# Antibody changes against a RelE/ParE family toxin

The target is a bacterial type II toxin-antitoxin system RelE/ParE family toxin.

Target sequence: MARQQIQITLGVRFFRTARGNEPVREWLNALGQIERRVIGEEIKTVQLGWPLGMPLVRKMSADLWEIRVMMPRRSARVLFTIVGDTMVLLHAFFKQSQTTPSDDLDVSVARLKALKRAI

Starting antibody Fv, with VH and VL each numbered sequentially: VH: EVQLVESGGGLVKPGGSLRLSCAASGFSEDYFMEHWVRQAPGKGLEWVSSIFSDDGETYYADSVKGRFTISRDNSGNSLFLQMNSLRVEDTAVYYCARSVYVRNRNGGPSLKINWGQGTLVTVSS VL: QSVLTQTPSASGTPGQRVTISCSGSRSNIGGDFVYWFQQFPGAAPQLLIYRDNKRASGVPARFSGSKSDTSASLAISGLRSEDEAHYYCAAWDNSSNSLVFGGGTKVTVL

Predicted complex (target, then binder):
Amino acid sequence: MARQQIQITLGVRFFRTARGNEPVREWLNALGQIERRVIGEEIKTVQLGWPLGMPLVRKMSADLWEIRVMMPRRSARVLFTIVGDTMVLLHAFFKQSQTTPSDDLDVSVARLKALKRAI
Amino acid sequence: EVQLVESGGGLVKPGGSLRLSCAASGFSEDYFMEHWVRQAPGKGLEWVSSIFSDDGETYYADSVKGRFTISRDNSGNSLFLQMNSLRVEDTAVYYCARSVYVRNRNGGPSLKINWGQGTLVTVSS
Amino acid sequence: QSVLTQTPSASGTPGQRVTISCSGSRSNIGGDFVYWFQQFPGAAPQLLIYRDNKRASGVPARFSGSKSDTSASLAISGLRSEDEAHYYCAAWDNSSNSLVFGGGTKVTVL
């Protein structure tokens, strides 16, 4: 009898700031339809296939991961953590250089810390 | 069918330089990592360097930092390793490799790694 | 010196189970995925296991990977003569931002 492995499907939610806005939701909603669809499909790929590693997902630190999304004109990054069976989207940005954007990492770490204090 | 073919190996004196190439063909994915992995005669595998296909972000083993430079052709067809200030301990077969996730409809994506045949670098007086 | 420590050799007769160990630290095996590679003499390595316990495409079910804390294991059940090869573990090391390998295990089929 063939064993069928059903991988855990993660839920997804957006990090919410103390002011009540959801930066990644707002960022996605500001995109054109094609880019939003491509990024959304990669987020769904991670939800269905978790856990994943390089090159698709990079572990940045304990409890912090990055989805790497290549699109025709630019690359996107979506930083997330896992809480229970839920993927929490912390920060998103476009990367256009080889230099590591320390500001984007700092934002993501700060949001992760805020999330951990609230639970 | 993905093929990776290394070239550029040879004999060089300590302190010298070599440039390795890895020609890729038959792949359809735009997003991947490429790697150099070496193996000294009779020894195990040692990772040397990696590069991402999208933004060119690079990583190097401590043993080669400042001496080796990984790069890619802008067309995306070739991987290079510029090796400077070579030492006897750099003597090895150098493999290029490509790692990519391939999507499956029955589950999440699966990892595929393709390897070249290797090219020998000998650093000797 | 390899960062990950592997047993240098293992052997068995056809049909037996052989286990290869790989020991690391919290910065590599304990915090990231383990990979296993198979290498035949004169050939490039081939991916066997990724994400600790996932078989690469085409790898027979008799190969299995596992991980506990900072150690990983590869098991070969139903050992066959074609399994005679060197086996290497690898993991990303988050403290050095590098991929690290074990020293390799030579499996001999008696």

All structures and outcomes here are computed predictions, untested by experiment.

## Candidate 1

Q: VH E57 (CDR-H2) forms salt bridges with target R58, R68 and K95. VH Y101 (CDR-H3) lies against target L52, M54, P55 and L56 and hydrogen-bonds to the G53 backbone. What happens to binding with VH E57D/Y101F?

A: It is predicted to go down, so the starting design remains the template. The shorter aspartate no longer reaches target R58, and phenylalanine loses the G53 bond and M54 contact. Either change could be responsible.

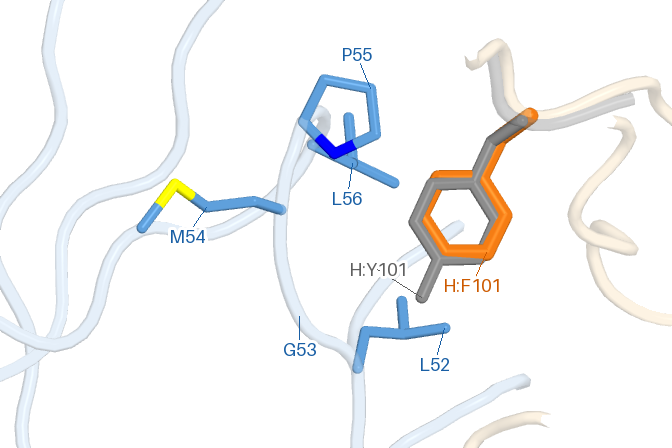
VH Y101F beside target L52 through L56, with the old side chain gray, the new one orange and target residues blue. Here and below, any dashes link polar atoms that lie close in one sampled model; some don't hold up in repeat predictions, and the text doesn't count them.

## Candidate 2

Q: In CDR-L3, VL N94 grazes target K59, and VL S96 has no lasting contact. Is binding impaired by VL N94G/S96G?

A: Not at all; it is predicted to be enhanced, and this becomes the template. Neither glycine holds a contact. VH Y59 now meets target M54, while VL R51 loses its bond to the target G49 backbone. These shifts do not clearly explain the gain.

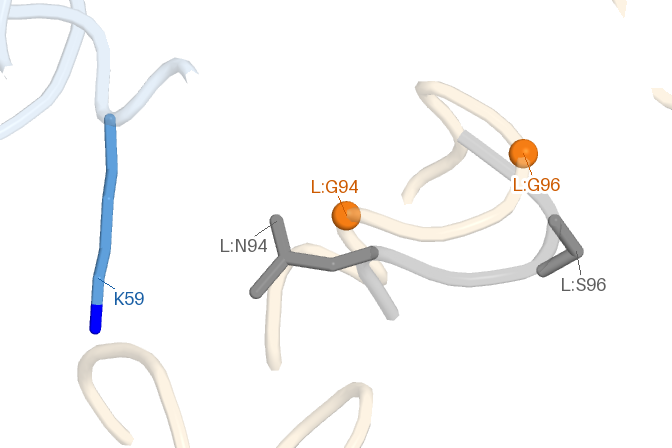
VL N94G/S96G with target K59.

## Candidate 3

Q: The backbone of VL G31 (CDR-L1) hydrogen-bonds to target K59. How does VL G31R fare compared with the template?

A: It is predicted to fare better and is carried forward. Arginine keeps that bond and adds one to the K59 backbone, while the VL S95 backbone gains a bond to target R58. The long side chain may help anchor the light chain to this target strand.

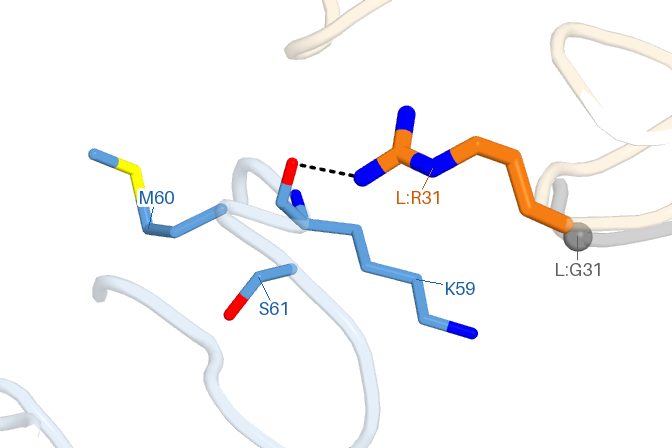
VL G31R with target K59, M60 and S61.

## Candidate 4

Q: VH Y31 (CDR-H1) rests on target P55 and M70 and hydrogen-bonds to R68 and the P55 backbone. What happens to binding with VH Y31L?

A: It is predicted to go up, and the change joins the template. Leucine gives up the hydrogen bonds and nestles against target L56, R68 and M70, while VH D54 and D55 gain salt bridges to target R68. A smaller hydrophobic side chain may let these acids settle closer.

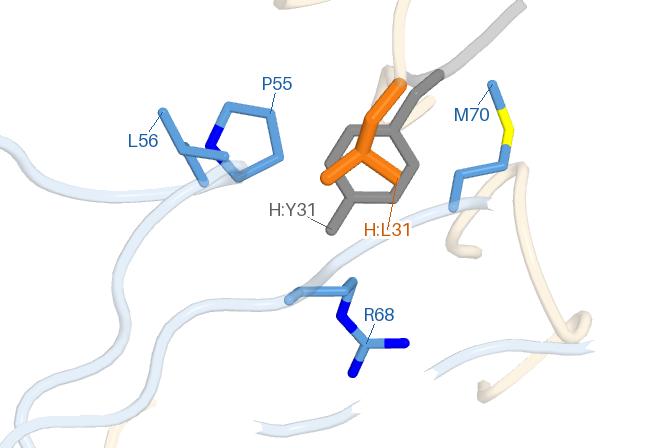
VH Y31L with target P55, L56, R68 and M70.

## Candidate 5

Q: VH F52 (CDR-H2) sits against target M54, P55 and R68. Is binding impaired by VH F52R?

A: Yes, predicted binding is severely impaired, and the change is dropped. Arginine bonds to the target P55 backbone but leaves M54 and brings positive charge close to R68. VH L31 and D54 also lose contacts. Charge repulsion and lost hydrophobic packing are likely causes.

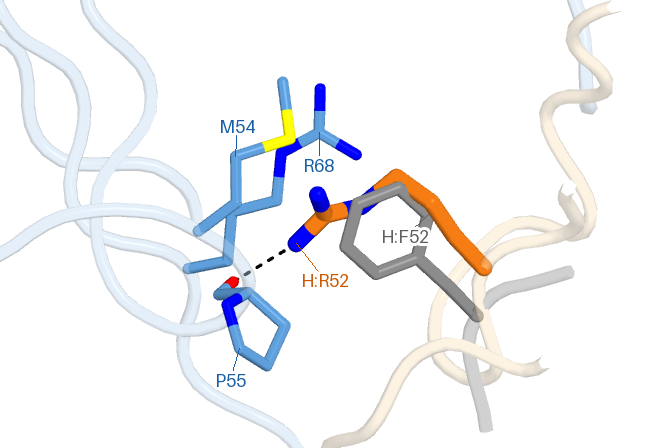
VH F52R with target M54, P55 and R68.

## Candidate 6

Q: The backbone of VH N106 (CDR-H3) bonds to target Q4. VL R51 (CDR-L2) touches target P51 and bonds to its backbone. How does VH N106L/VL R51N fare?

A: It is predicted to fare about equally, so the template stands. Leucine has no stable contact, while asparagine keeps the bond to target P51 without the packing. The lost contacts seem to matter little.

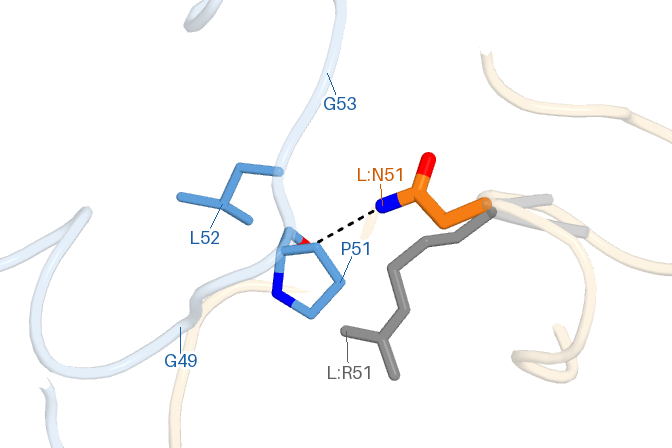
VL R51N with target G49, P51, L52 and G53.

## Candidate 7

Q: VL G96 (CDR-L3) lightly brushes target M54 and R58. What happens to binding with VL G96N?

A: It is expected to stay put, and the template is kept. Asparagine finds no steady partner, and VL S95 loses its bond to target R58, which suggests that bond is dispensable.

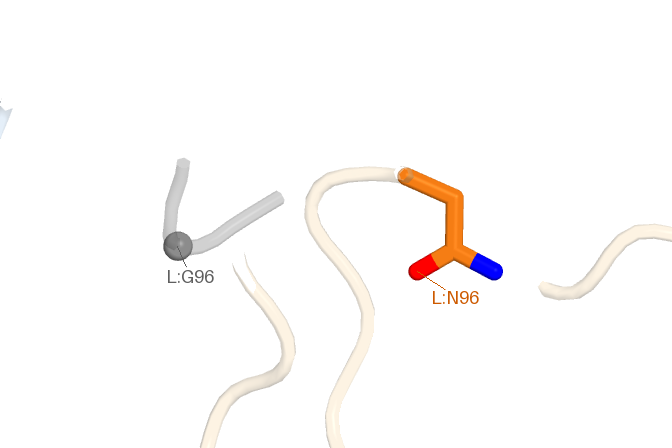
VL G96N, with the old binder overlaid on the new pose and no target residue near enough to draw.

## Candidate 8

Q: VH D55 (CDR-H2) forms salt bridges with target R68, R77 and K95. Is binding impaired by VH D55M?

A: No, it is predicted to be preserved, though the change is not adopted. Methionine lies against target S75 and K95, and VH E57 loses its bridge to target R58. New packing may offset the lost charge pairs.

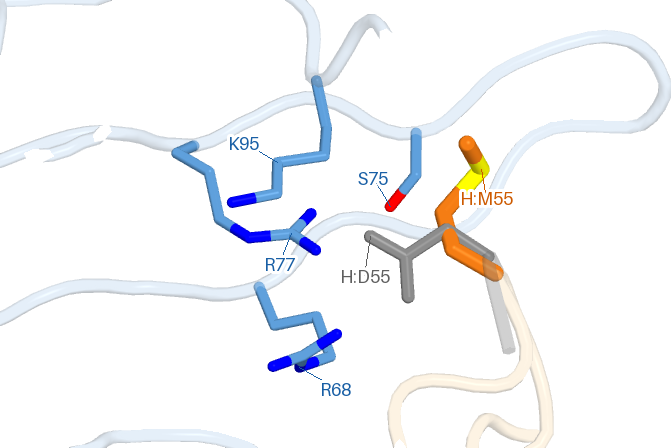
VH D55M with target R68, S75, R77 and K95.

## Candidate 9

Q: VH M33 (CDR-H1) presses against target P55. How does VH M33T fare compared with the template?

A: It is predicted to fare far worse, so methionine stays. Threonine scarcely reaches target P55, VH L31 loses target M70, and VH D54 loses its packing against target R68 and its bond to S75. The short, branched side chain probably leaves a gap that unsettles its neighbors.

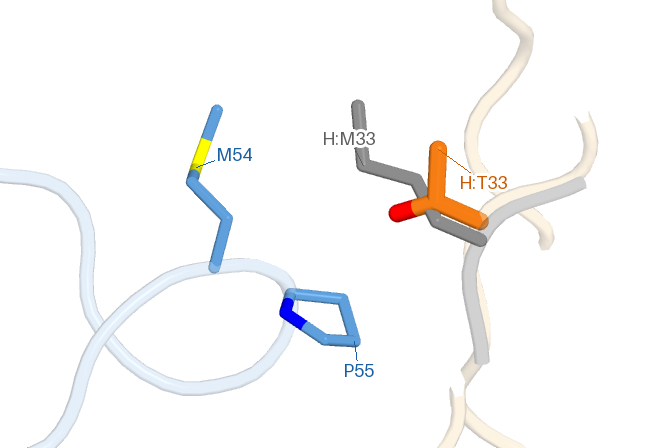
VH M33T with target M54 and P55.

## Candidate 10

Q: VH Y101 contacts target L52, G53, P55 and L56 and bonds to the G53 backbone. What happens to binding with VH Y101F alone?

A: Predicted binding stays about level, and the template is unchanged. Phenylalanine loses target G53 but keeps L52, P55 and L56, so the ring seems to matter more than the hydroxyl. This points to VH E57D as the liability in candidate 1, although the template differed then.

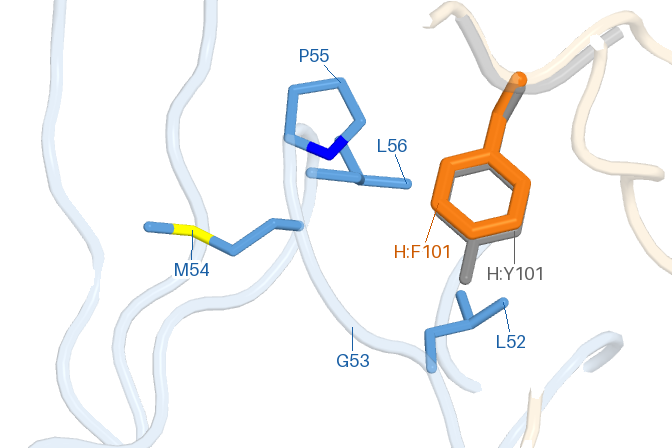
VH Y101F with target L52 through L56.

## Candidate 11

Q: VH M33 makes a nonpolar contact with target P55. Is binding impaired by VH M33E?

A: Yes, it is predicted to be badly impaired, and the change is discarded. The modelled pose is too uncertain to assign contacts. A charge is plausibly costly to bury against this hydrophobic target loop.

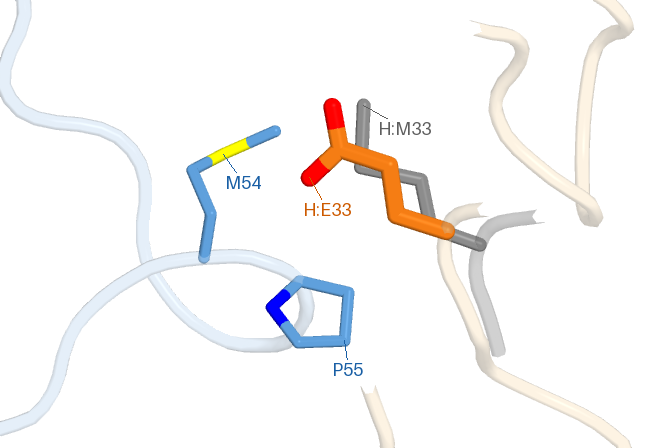
VH M33E with target M54 and P55.

## Candidate 12

Q: VH D54 (CDR-H2) forms salt bridges with target R68 and R77, bonds to S75 and touches M70. The backbone of VL S95 (CDR-L3) bonds to target R58. How does VH D54T/VL S95E fare?

A: It is predicted to fare much worse, so the template stands. Threonine retains only target M70, and glutamate makes no lasting contact. The lost salt bridges are a likely cause, but this pair cannot separate the changes.

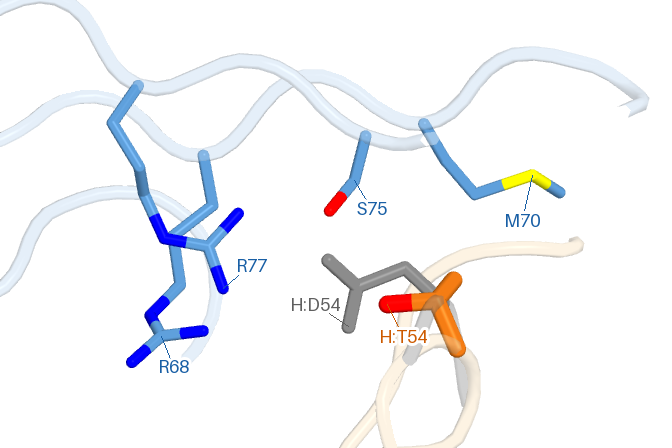
VH D54T with target R68, M70, S75 and R77.

## Candidate 13

Q: VH D54 pairs with target R68 and R77 and also contacts M70 and S75. What happens to binding with VH D54N?

A: It is predicted to fall steeply, so aspartate stays. Asparagine keeps only target M70, and a new bond from VL D52 to target Q5 does not compensate. Since the size is nearly unchanged, the negative charge is probably what matters.

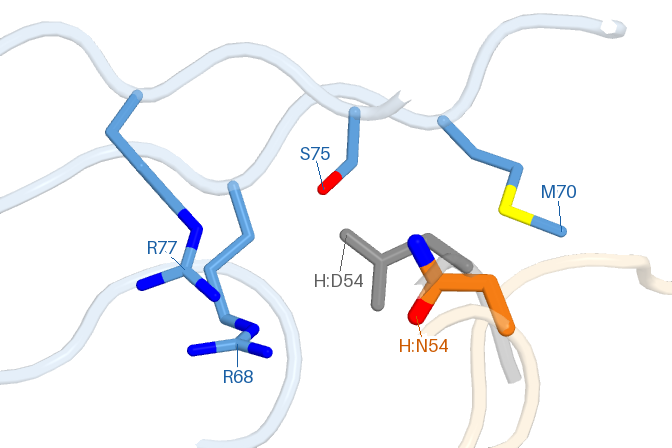
VH D54N with target R68, M70, S75 and R77.

## Candidate 14

Q: VH N106 hydrogen-bonds through its backbone to target Q4. Is binding impaired by VH N106A?

A: No, computed binding is preserved, and the template is retained. Alanine holds no contact, suggesting that neither the bond nor the amide side chain contributes much.

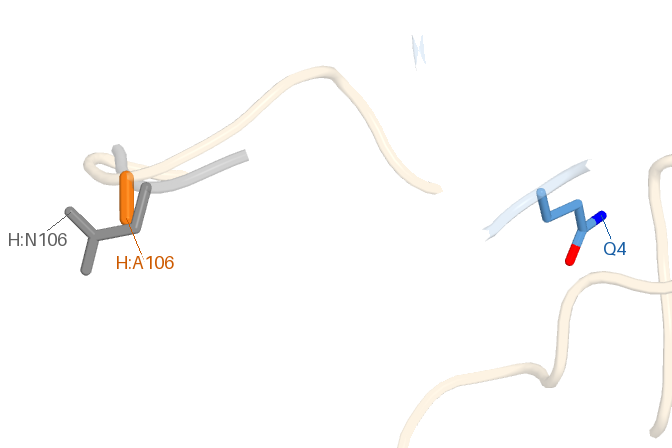
VH N106A with target Q4.

## Candidate 15

Q: VH N106T puts a branched side chain at the same position, whose backbone bonds to target Q4. How does it fare?

A: It is predicted to fare about equally and is not carried forward. Like leucine and alanine, threonine has no persistent contact, consistent with a peripheral position.

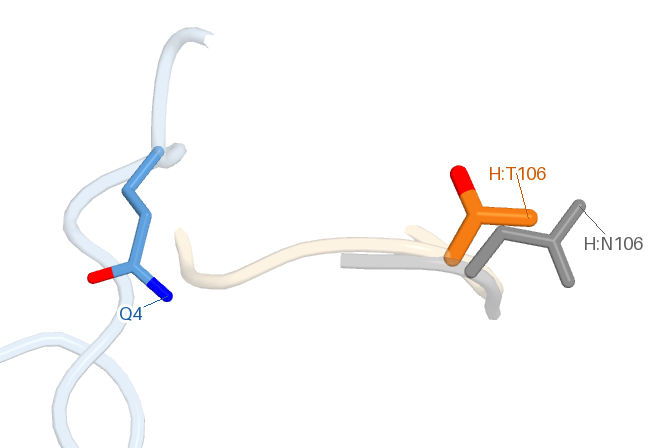
VH N106T with target Q4.

## Candidate 16

Q: VL G96 only skims target M54 and R58. What happens to binding with VL G96E?

A: It is expected to hold steady, leaving the template as it is. Glutamate forms no lasting salt bridge, and the bond from VL S95 to target R58 again disappears, apparently at little cost.

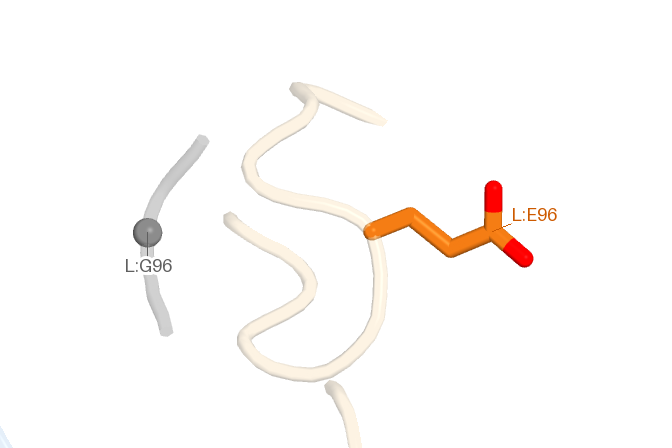
VL G96E, with the old binder overlaid on the new pose and no target residue near enough to draw.

## Candidate 17

Q: VH L31 fits against target L56, R68 and M70. Is binding impaired by VH L31G?

A: Yes, it is predicted to be impaired, so leucine stays. Glycine only grazes target P55 and M70, and VH D54 loses its packing against target R68 and its bond to S75. Some bulk here probably both fills space and supports VH D54.

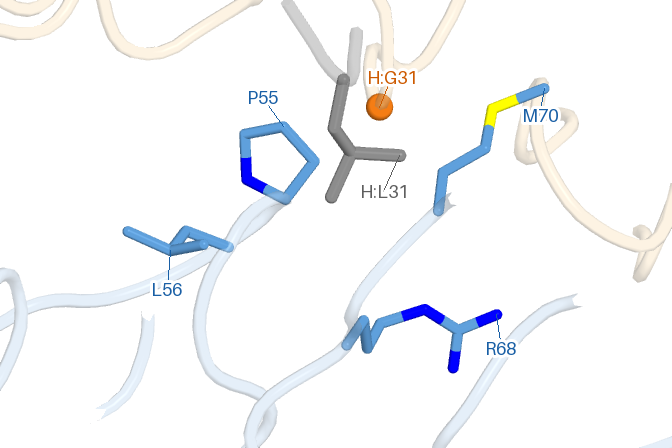
VH L31G with target P55, L56, R68 and M70.

## The resulting design

The best design is candidate 4, carrying VH Y31L and VL G31R/N94G/S96G. It is predicted to bind far better than the start, and its interface is modelled with confidence.

Final sequence: VH: EVQLVESGGGLVKPGGSLRLSCAASGFSEDLFMEHWVRQAPGKGLEWVSSIFSDDGETYYADSVKGRFTISRDNSGNSLFLQMNSLRVEDTAVYYCARSVYVRNRNGGPSLKINWGQGTLVTVSS VL: QSVLTQTPSASGTPGQRVTISCSGSRSNIGRDFVYWFQQFPGAAPQLLIYRDNKRASGVPARFSGSKSDTSASLAISGLRSEDEAHYYCAAWDGSGNSLVFGGGTKVTVL

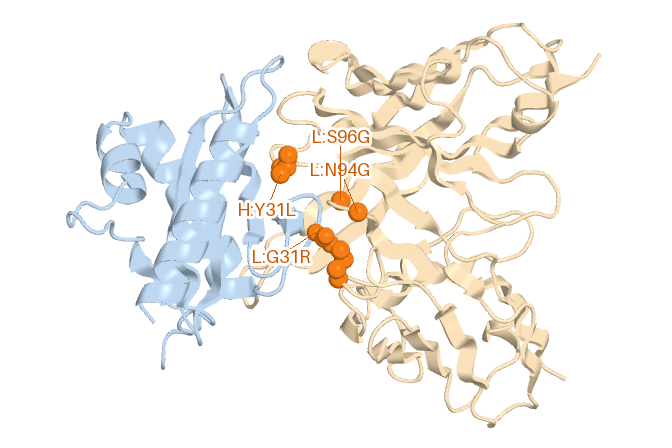
The whole final complex, with the target pale blue, the binder pale orange and side chains that differ from the start as orange spheres.

## What this target wants

The predictions favor acidic CDR-H2 side chains facing target R58, R68, R77 and K95. Aspartate at VH 54 has the clearest support, and the reach of glutamate probably helps at VH 57, whereas VH 55 tolerates methionine.

Around the target loop from P51 to L56 and nearby M70, they favor hydrophobic side chains of suitable size: methionine at VH 33, phenylalanine at VH 52, an aromatic ring at VH 101, and leucine over tyrosine or glycine at VH 31.

In the light chain, they favor arginine at VL 31, which bonds to the backbone of target K59 and M60. Glycines at VL 94 and 96 help as a pair, though VL 96, like VH 106, accepts other residues. Other contacts, including VH R103 with target E42 and VL W92 with target M54, remain untested.

The predictions argue most strongly against neutralizing VH D54, putting a short polar or acidic residue at VH 33, and placing a positive charge at VH 52 beside target R68.